# Stepwise changes to a nanobody against thioredoxin domain-containing protein 17

The target was thioredoxin domain-containing protein 17 from Parasitengona: MNEITVNSCSELNETLQQKKNEFRKIFILFTGSKDSEGNSWCPDCVKAEPVVKKTITKYSDQPSSLFVTAFVGARDVWKSAENAFRTSKDYRVRCVPTILKYGTSLRLEENQCADESLLEMLLEEE

The starting nanobody (both chains are numbered sequentially): QVQLVESGGGSVQAGGSLRLSCAASGYTSSIIMMGWFRQAPGKEREGVAALLAGSGRTYYADSVKGRFTVSLDNAKNTVYLQMNSLKPEDTALYYCAATNELITFLRSEEKIDYWGQGTQVTVSA

Co-folded model of the target and the binder:
Amino acid sequence: MNEITVNSCSELNETLQQKKNEFRKIFILFTGSKDSEGNSWCPDCVKAEPVVKKTITKYSDQPSSLFVTAFVGARDVWKSAENAFRTSKDYRVRCVPTILKYGTSLRLEENQCADESLLEMLLEEE
Amino acid sequence: QVQLVESGGGSVQAGGSLRLSCAASGYTSSIIMMGWFRQAPGKEREGVAALLAGSGRTYYADSVKGRFTVSLDNAKNTVYLQMNSLKPEDTALYYCAATNELITFLRSEEKIDYWGQGTQVTVSA
Repeated sequence: MNEITVNSCSELNETLQQKKNEFRKIFILFTGSKDSEGNSWCPDCVKAEPVVKKTITKYSDQPSSLFVTAFVGARDVWKSAENAFRTSKDYRVRCVPTILKYGTSLRLEENQCADESLLEMLLEEE
Repeated sequence: QVQLVESGGGSVQAGGSLRLSCAASGYTSSIIMMGWFRQAPGKEREGVAALLAGSGRTYYADSVKGRFTVSLDNAKNTVYLQMNSLKPEDTALYYCAATNELITFLRSEEKIDYWGQGTQVTVSA
């Protein structure tokens, strides 16, 4: 499946507007931003990352699917009630990591994002 | 809240068929998965079949694959379990179950949010 990285809610919105007609399935991972050394402030995001990467690789032959990684900001930015991902009515992100299937009510939150069986169920959903 | 009411249980001879129904009422738009568990006398409750309420994708325990079919009527908020080629070992109290989360339903009894009262299925030799 195809992969894109975005670093703001505005960039995510623009990307989805451009890509929504190109892909049959779009998944979005909301995860803590990394510092300049590549370190994450989010322990659950760190735990989920290798499981997510492994699982996405199983579906690498799906050209009609898009996986977007959205970095929500540093810890202090994310903890702000004014964080755009938290206030967005389109995503309604309340915790990280969160993986959702865009256009549906299906999502995985926190430790669910590190469960390979749940990830497979989400990615295989039509 | 959500309430689940099962029906369709009864007695049947081995090789026979039964169809269980589970009507959901209340705030049913919150339901992500629905399905069935069963508990035979002296045994632990086990997952039987489940589906995703949105897409209808189904999951089955190995012991019932090819014999049981779970389905959903969205208009009636009713999930069905069609049980064919019934065996004496299918004798159990059958429970409808639902959850507001995506879970590995058949192995995640502790994550079920709503339970029905159960309906008895008895299969005689």

Every structure and binding outcome here was computed, and none was measured.

1. The first step combined R57Y in CDR2 with T104K in CDR3. The binder's Arg57 had formed a salt bridge with the target's Glu124, while Thr104 only brushed the target's Ser117, Leu118 and Met121. When it came to this pair, predicted binding got worse, and the starting design remained the baseline. The variant could not be placed reliably on the target. Tyrosine cannot form a salt bridge, and lysine may have been too long for its spot, but either replacement could have been responsible.

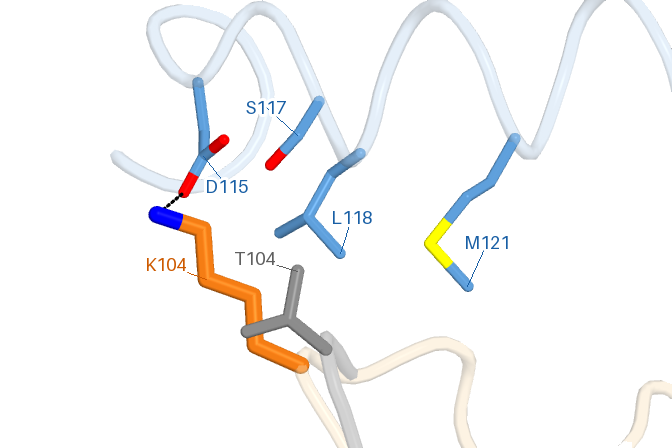
T104K beside the target's Asp115, Ser117, Leu118 and Met121, with the old side chain in gray, the new one in orange and target residues in blue. Only one of the repeated predictions is pictured each time, with dashes for its possible hydrogen bonds; the text follows the consensus of the predictions, so the two can differ.

2. L52D replaced a CDR2 leucine that had rested against the target's Glu125. As a result, predicted affinity decreased, and Leu52 was kept. No dependable binding position emerged. Aspartate would have removed a nonpolar surface and put a negative charge beside a glutamate, a likely source of repulsion.

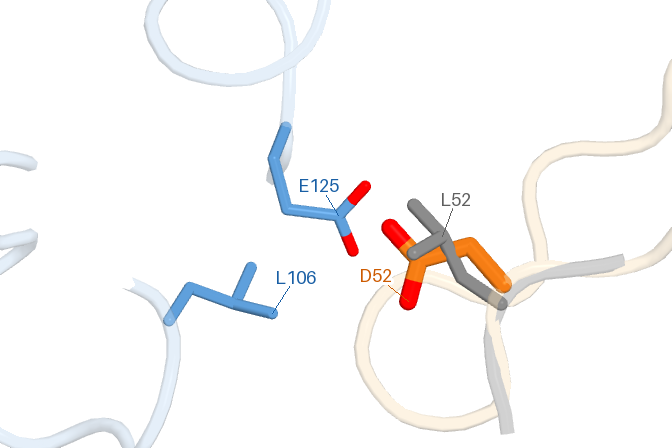
L52D laid onto the earlier design's pose, near the target's Leu106 and Glu125.

3. T104G and E109P both changed CDR3. The binder's Thr104 had grazed the target's Ser117, Leu118 and Met121, and Glu109 had no consistent contact. With these introduced, what we saw was steady predicted binding, and neither was carried forward. Gly104 just reached Leu118, and Pro109 made no lasting contact. Elsewhere, the binder's Ser55 gained a backbone hydrogen bond to the target's Glu125, and its Arg107 formed a salt bridge with the target's Asp115. The threonine side chain had probably been contributing little.

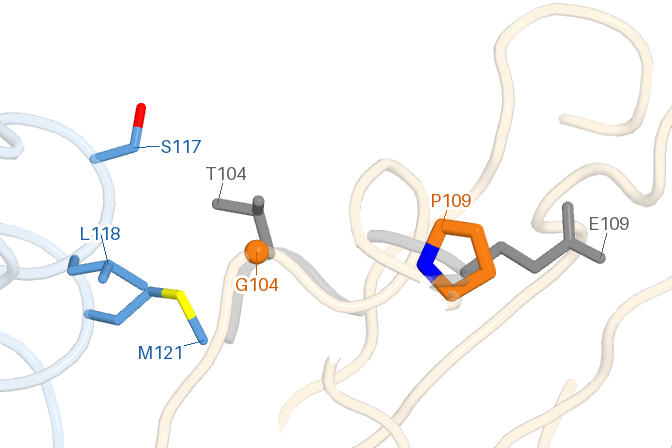
T104G and E109P, with the target's Ser117, Leu118 and Met121.

4. Next came S55P and L102Y. The binder's Ser55 had hydrogen-bonded to the target's Glu125. In CDR3, Leu102 had nestled against the target's Leu108, Met121 and Leu122, with a backbone hydrogen bond to Gln112. This variant's affinity was estimated to be lower than the baseline's, so it was set aside. Its position on the target was uncertain. Proline lacks both serine's hydroxyl and a backbone NH, while tyrosine may have crowded a nonpolar patch suited to leucine. The two effects could not be separated.

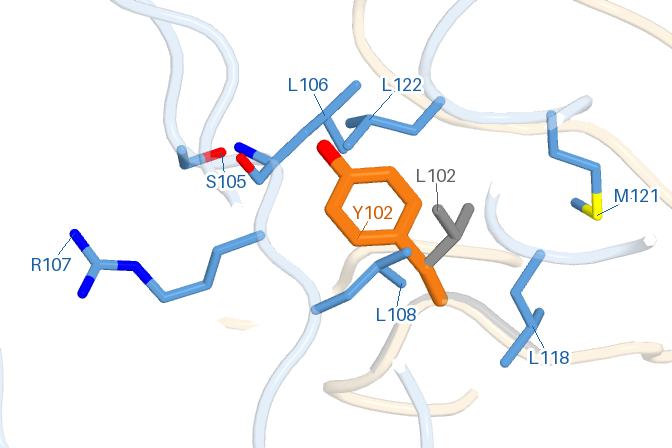
L102Y laid onto the earlier design's pose, among target residues including Leu108, Met121 and Leu122.

5. I103Q put a polar side chain in place of a CDR3 isoleucine that lightly touched the target's Leu118 and Met121. With it in place, the binder was predicted to bind about the same, and the baseline stood. Gln103 made the same faint contacts. The binder's Arg107 gained a salt bridge with the target's Asp115, while Leu102 lost its packing against Met121. Position 103 seemed to lie at the edge of the interface, where its chemistry mattered little.

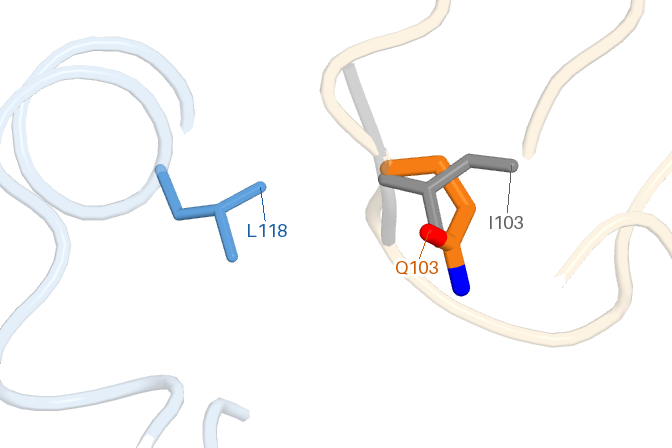
I103Q next to the target's Leu118.

6. This step paired I32V in CDR1 with T104N. The binder's Ile32 had skimmed the target's Ser105 and Leu106, and Thr104 had been in slight contact with Ser117, Leu118 and Met121. Here predicted binding got better, and the variant became the baseline. Val32 packed against Leu106, while Asn104 lay against Leu118 and hydrogen-bonded to the target's Asp115. In CDR2, Leu52 now reached Met121, and Gly54 and Ser55 gained backbone hydrogen bonds to Glu125. The smaller valine may have let the binder settle closer, and asparagine's amide suits an aspartate partner, though neither replacement was tested alone.

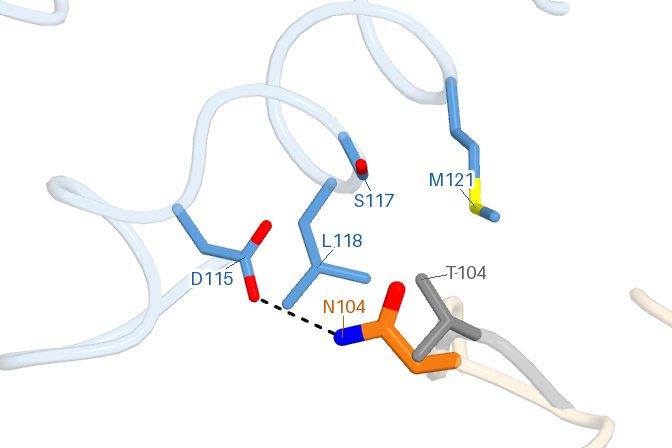
T104N with the target's Asp115, Ser117, Leu118 and Met121.

7. L102I was tried together with K111R. The binder's Leu102 had been lying against the target's Met121 and Leu122, whereas Lys111, farther along CDR3, had no regular partner. As a result of the pair, predicted affinity decreased sharply, and both were dropped. The modelling found no convincing arrangement for the complex. Isoleucine branches closer to the backbone than leucine and may have fitted poorly, but this step could not exclude an effect of Arg111.

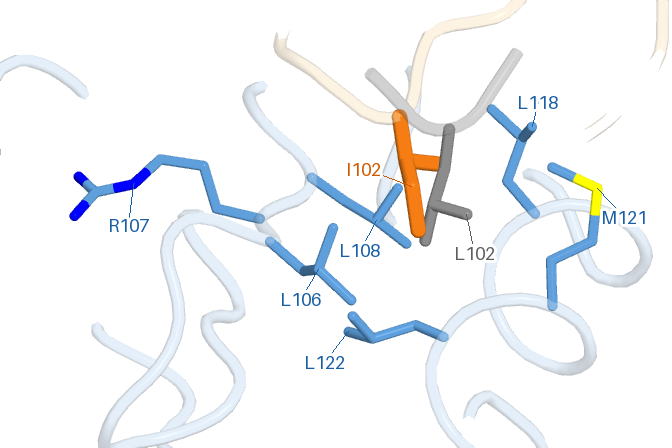
L102I among target residues including Leu108, Leu118, Met121 and Leu122.

8. Y59F removed the hydroxyl from a CDR2 tyrosine that leaned on the target's Met121, and T99V changed a CDR3 residue with no stable target contact. Introducing them gave tighter predicted binding, and both joined the baseline. Phe59 kept the contact with Met121, Val99 stayed clear of the target, and the binder's Arg57 added a salt bridge to the target's Glu120. A wholly nonpolar ring may have suited the methionine better. Any contribution from Val99 would presumably have been indirect.

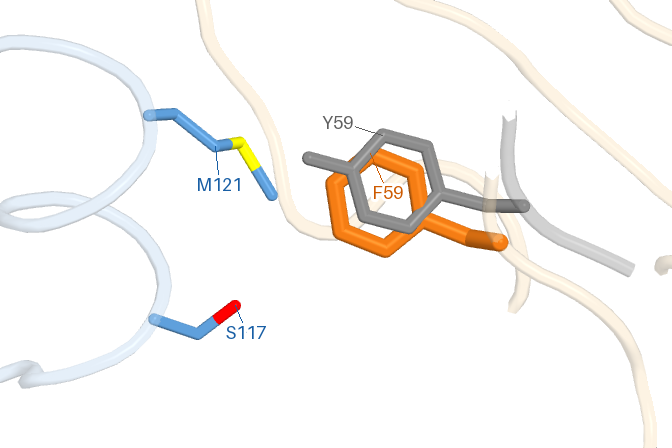
Y59F near the target's Ser117 and Met121.

9. G54S and S55D altered neighbors in CDR2. The binder's Gly54 and Ser55 had each made a backbone hydrogen bond to the target's Glu125, and Ser55 had made another through its side chain. The variant's affinity was estimated to be far below the baseline's, and it was not kept. The binder shifted on the target, leaving Ser54 without a steady partner and Asp55 hydrogen-bonded to the target's Ser105. The binder's Arg57 now formed a salt bridge with Glu125 and lay against the target's Thr104, but also came near the like-charged Lys101. Val32 lost its hold on Leu106, and Met33 and Leu52 lost theirs on Met121. Repulsion between Asp55 and Glu125 could explain the move, as could losing glycine's backbone flexibility.

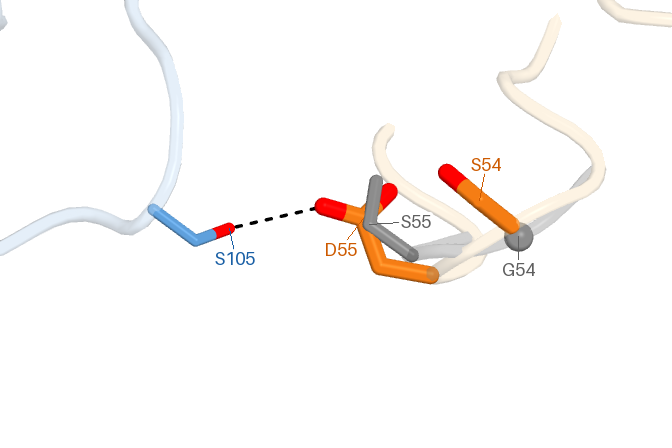
G54S and S55D near the target's Ser105, with the old binder laid onto the new pose.

10. F59Y restored the hydroxyl to the binder's ring that sat against the target's Met121. With tyrosine back in place, the binder was predicted to bind worse, so Phe59 stayed. Tyr59 still contacted Met121, but the binder's Arg57 lost its salt bridge to the target's Glu120. This single replacement showed that the predictions preferred phenylalanine here, perhaps because a hydroxyl is costly to shield from water when it gains no partner.

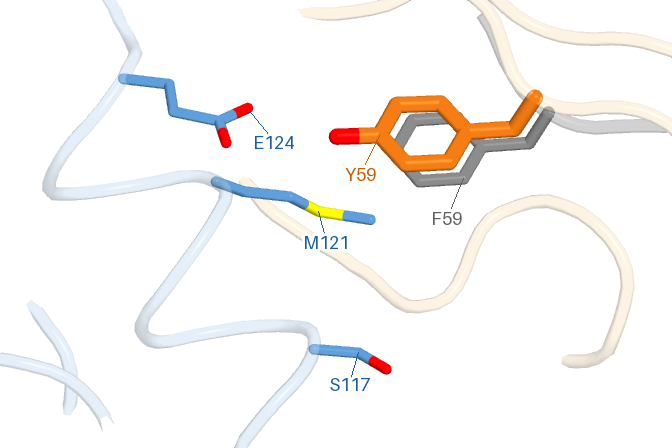
F59Y with the target's Ser117, Met121 and Glu124.

11. G54S was then combined with L102F. The backbone of the binder's Gly54 had bonded to the target's Glu125, and Leu102 had fitted against Leu108, Met121 and Leu122. For this combination, predicted binding got much worse, and the baseline was unchanged. No trustworthy model of the complex resulted. Phenylalanine is nonpolar like leucine, but its rigid ring may have been too bulky for the patch. Ser54 could also have disturbed the CDR2 loop.

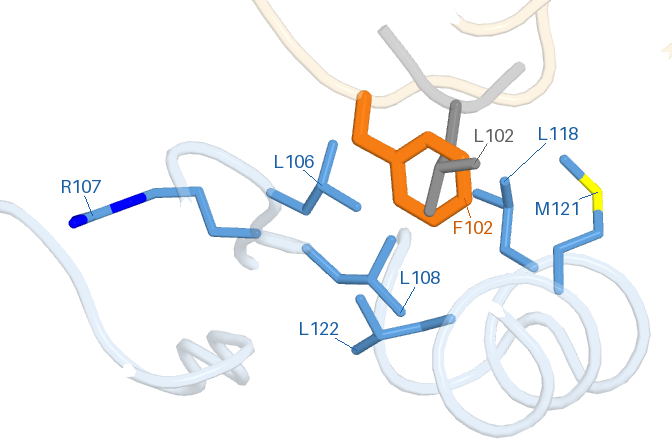
L102F among target residues including Leu108, Leu118, Met121 and Leu122.

12. R57K exchanged one positive side chain for another. The binder's Arg57 had formed salt bridges with the target's Glu120 and Glu124, and had also lain against the latter. As a result of the exchange, predicted affinity increased, and Lys57 entered the baseline. Lysine kept both interactions with Glu124 but not the bridge to Glu120, while the binder's Leu52 gained packing against the target's Glu125. Lysine's smaller tip may have helped CDR2 sit snugly, though the contacts did not fully explain the gain. The Glu120 bridge appeared to be dispensable.

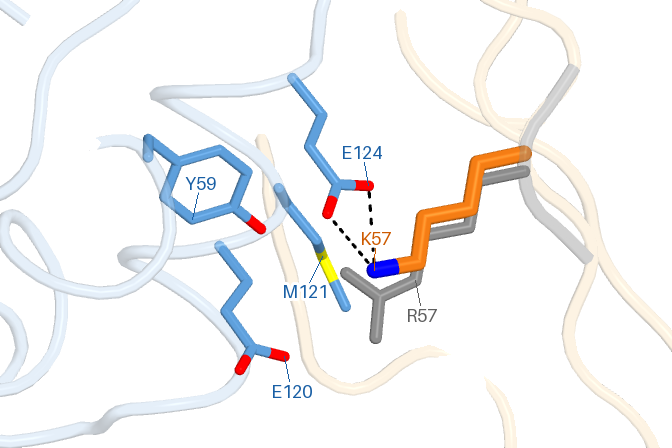
R57K with the target's Tyr59, Glu120, Met121 and Glu124.

13. F59Y and L102V changed two binder residues that both touched the target's Met121, with Leu102 also contacting Leu108 and Leu122. Introducing the pair gave much looser predicted binding, and neither was retained. The variant found no well-defined place on the target. Tyr59 had already been unfavorable alone, and the shorter valine may have compounded this by falling short of the nonpolar patch.

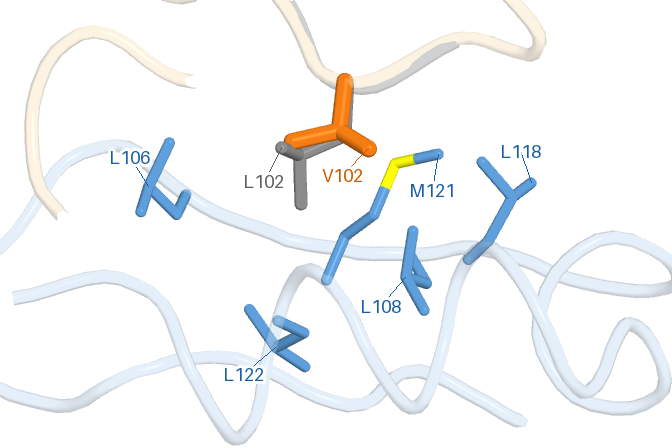
L102V laid onto the earlier design's pose, near target residues including Leu108, Met121 and Leu122.

14. L102I was made by itself, at the binder leucine that met the target's Leu108, Met121 and Leu122. The variant's affinity was estimated to be much lower than the baseline's, so Leu102 remained. The binding geometry could not be predicted with confidence. Because leucine and isoleucine have the same atoms and are similarly nonpolar, the loss pointed to shape. Moving the branch toward the backbone probably spoiled the fit or strained the loop.

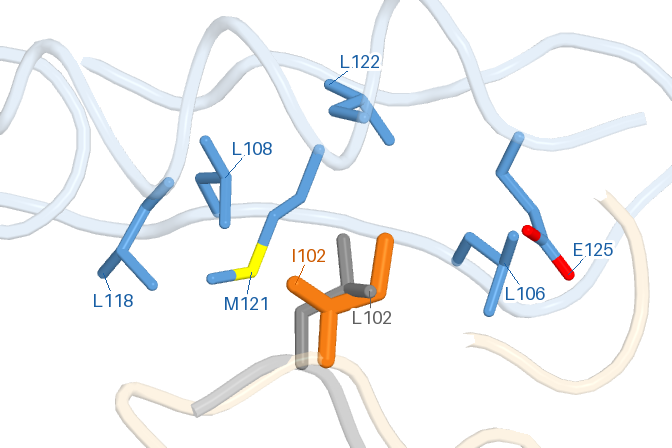
L102I among target residues including Leu108, Met121, Leu122 and Glu125.

15. A53R placed a long, positive side chain where a CDR2 alanine had only just touched the target's Glu125. With it in place, the binder was predicted to bind about as well as before, and Ala53 was kept. Arg53 likewise only brushed Glu125, although the binder's Lys57 gained a salt bridge to the target's Glu120. A nearby opposite charge seemed to offer little here, perhaps because the arginine never paired with the glutamate.

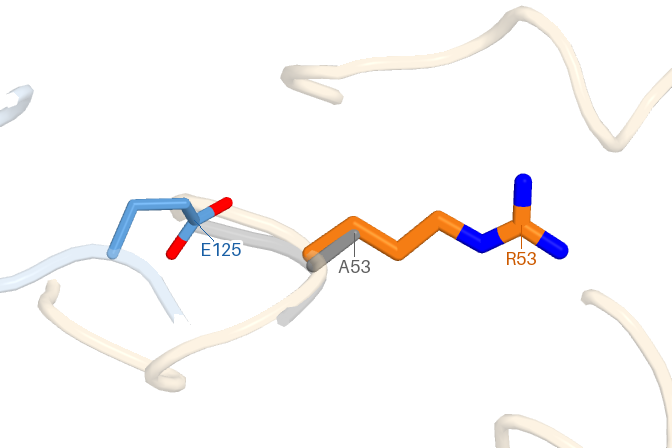
A53R near the target's Glu125.

The best design overall came from step 12 and carried I32V, R57K, Y59F, T99V and T104N. It was predicted to bind far better than the starting nanobody, with moderate confidence in the modelled interface.

Its sequence was: QVQLVESGGGSVQAGGSLRLSCAASGYTSSIVMMGWFRQAPGKEREGVAALLAGSGKTFYADSVKGRFTVSLDNAKNTVYLQMNSLKPEDTALYYCAAVNELINFLRSEEKIDYWGQGTQVTVSA

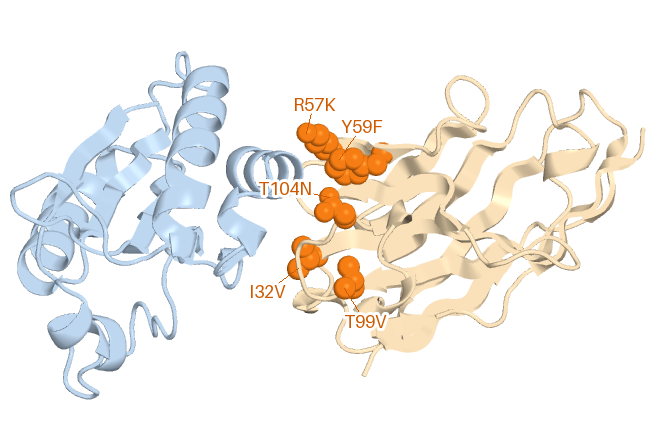
The whole final complex, with the target in pale blue, the binder in pale orange and the side chains that differ from the start as orange spheres.

For this target, the predictions favored a binder that covers the nonpolar patch formed by Leu108, Met121 and Leu122 with side chains of the right shape. Leucine at binder position 102 was the clearest preference. Isoleucine alone sharply weakened predicted binding, and variants carrying valine, phenylalanine or tyrosine there also fared worse, though each included a second replacement. The binder's Met33, Leu52 and Phe59 surrounded the target's Met121, with phenylalanine preferred over tyrosine at 59.

Around that patch, the predictions favored partners for the target's acidic residues. On the binder, that meant a positive side chain at 57 for Glu124, with lysine ahead of arginine, and a small Gly54 and Ser55 pair to hydrogen-bond to Glu125. Val32 against the target's Leu106 and Asn104 against its Asp115 and Leu118 were favored as a pair. Binder positions 53 and 103 looked tolerant. The changes to avoid, on these predictions, were reshaping Leu102, disturbing the Gly54 and Ser55 pair, and bringing negative charge close to the target's Glu125.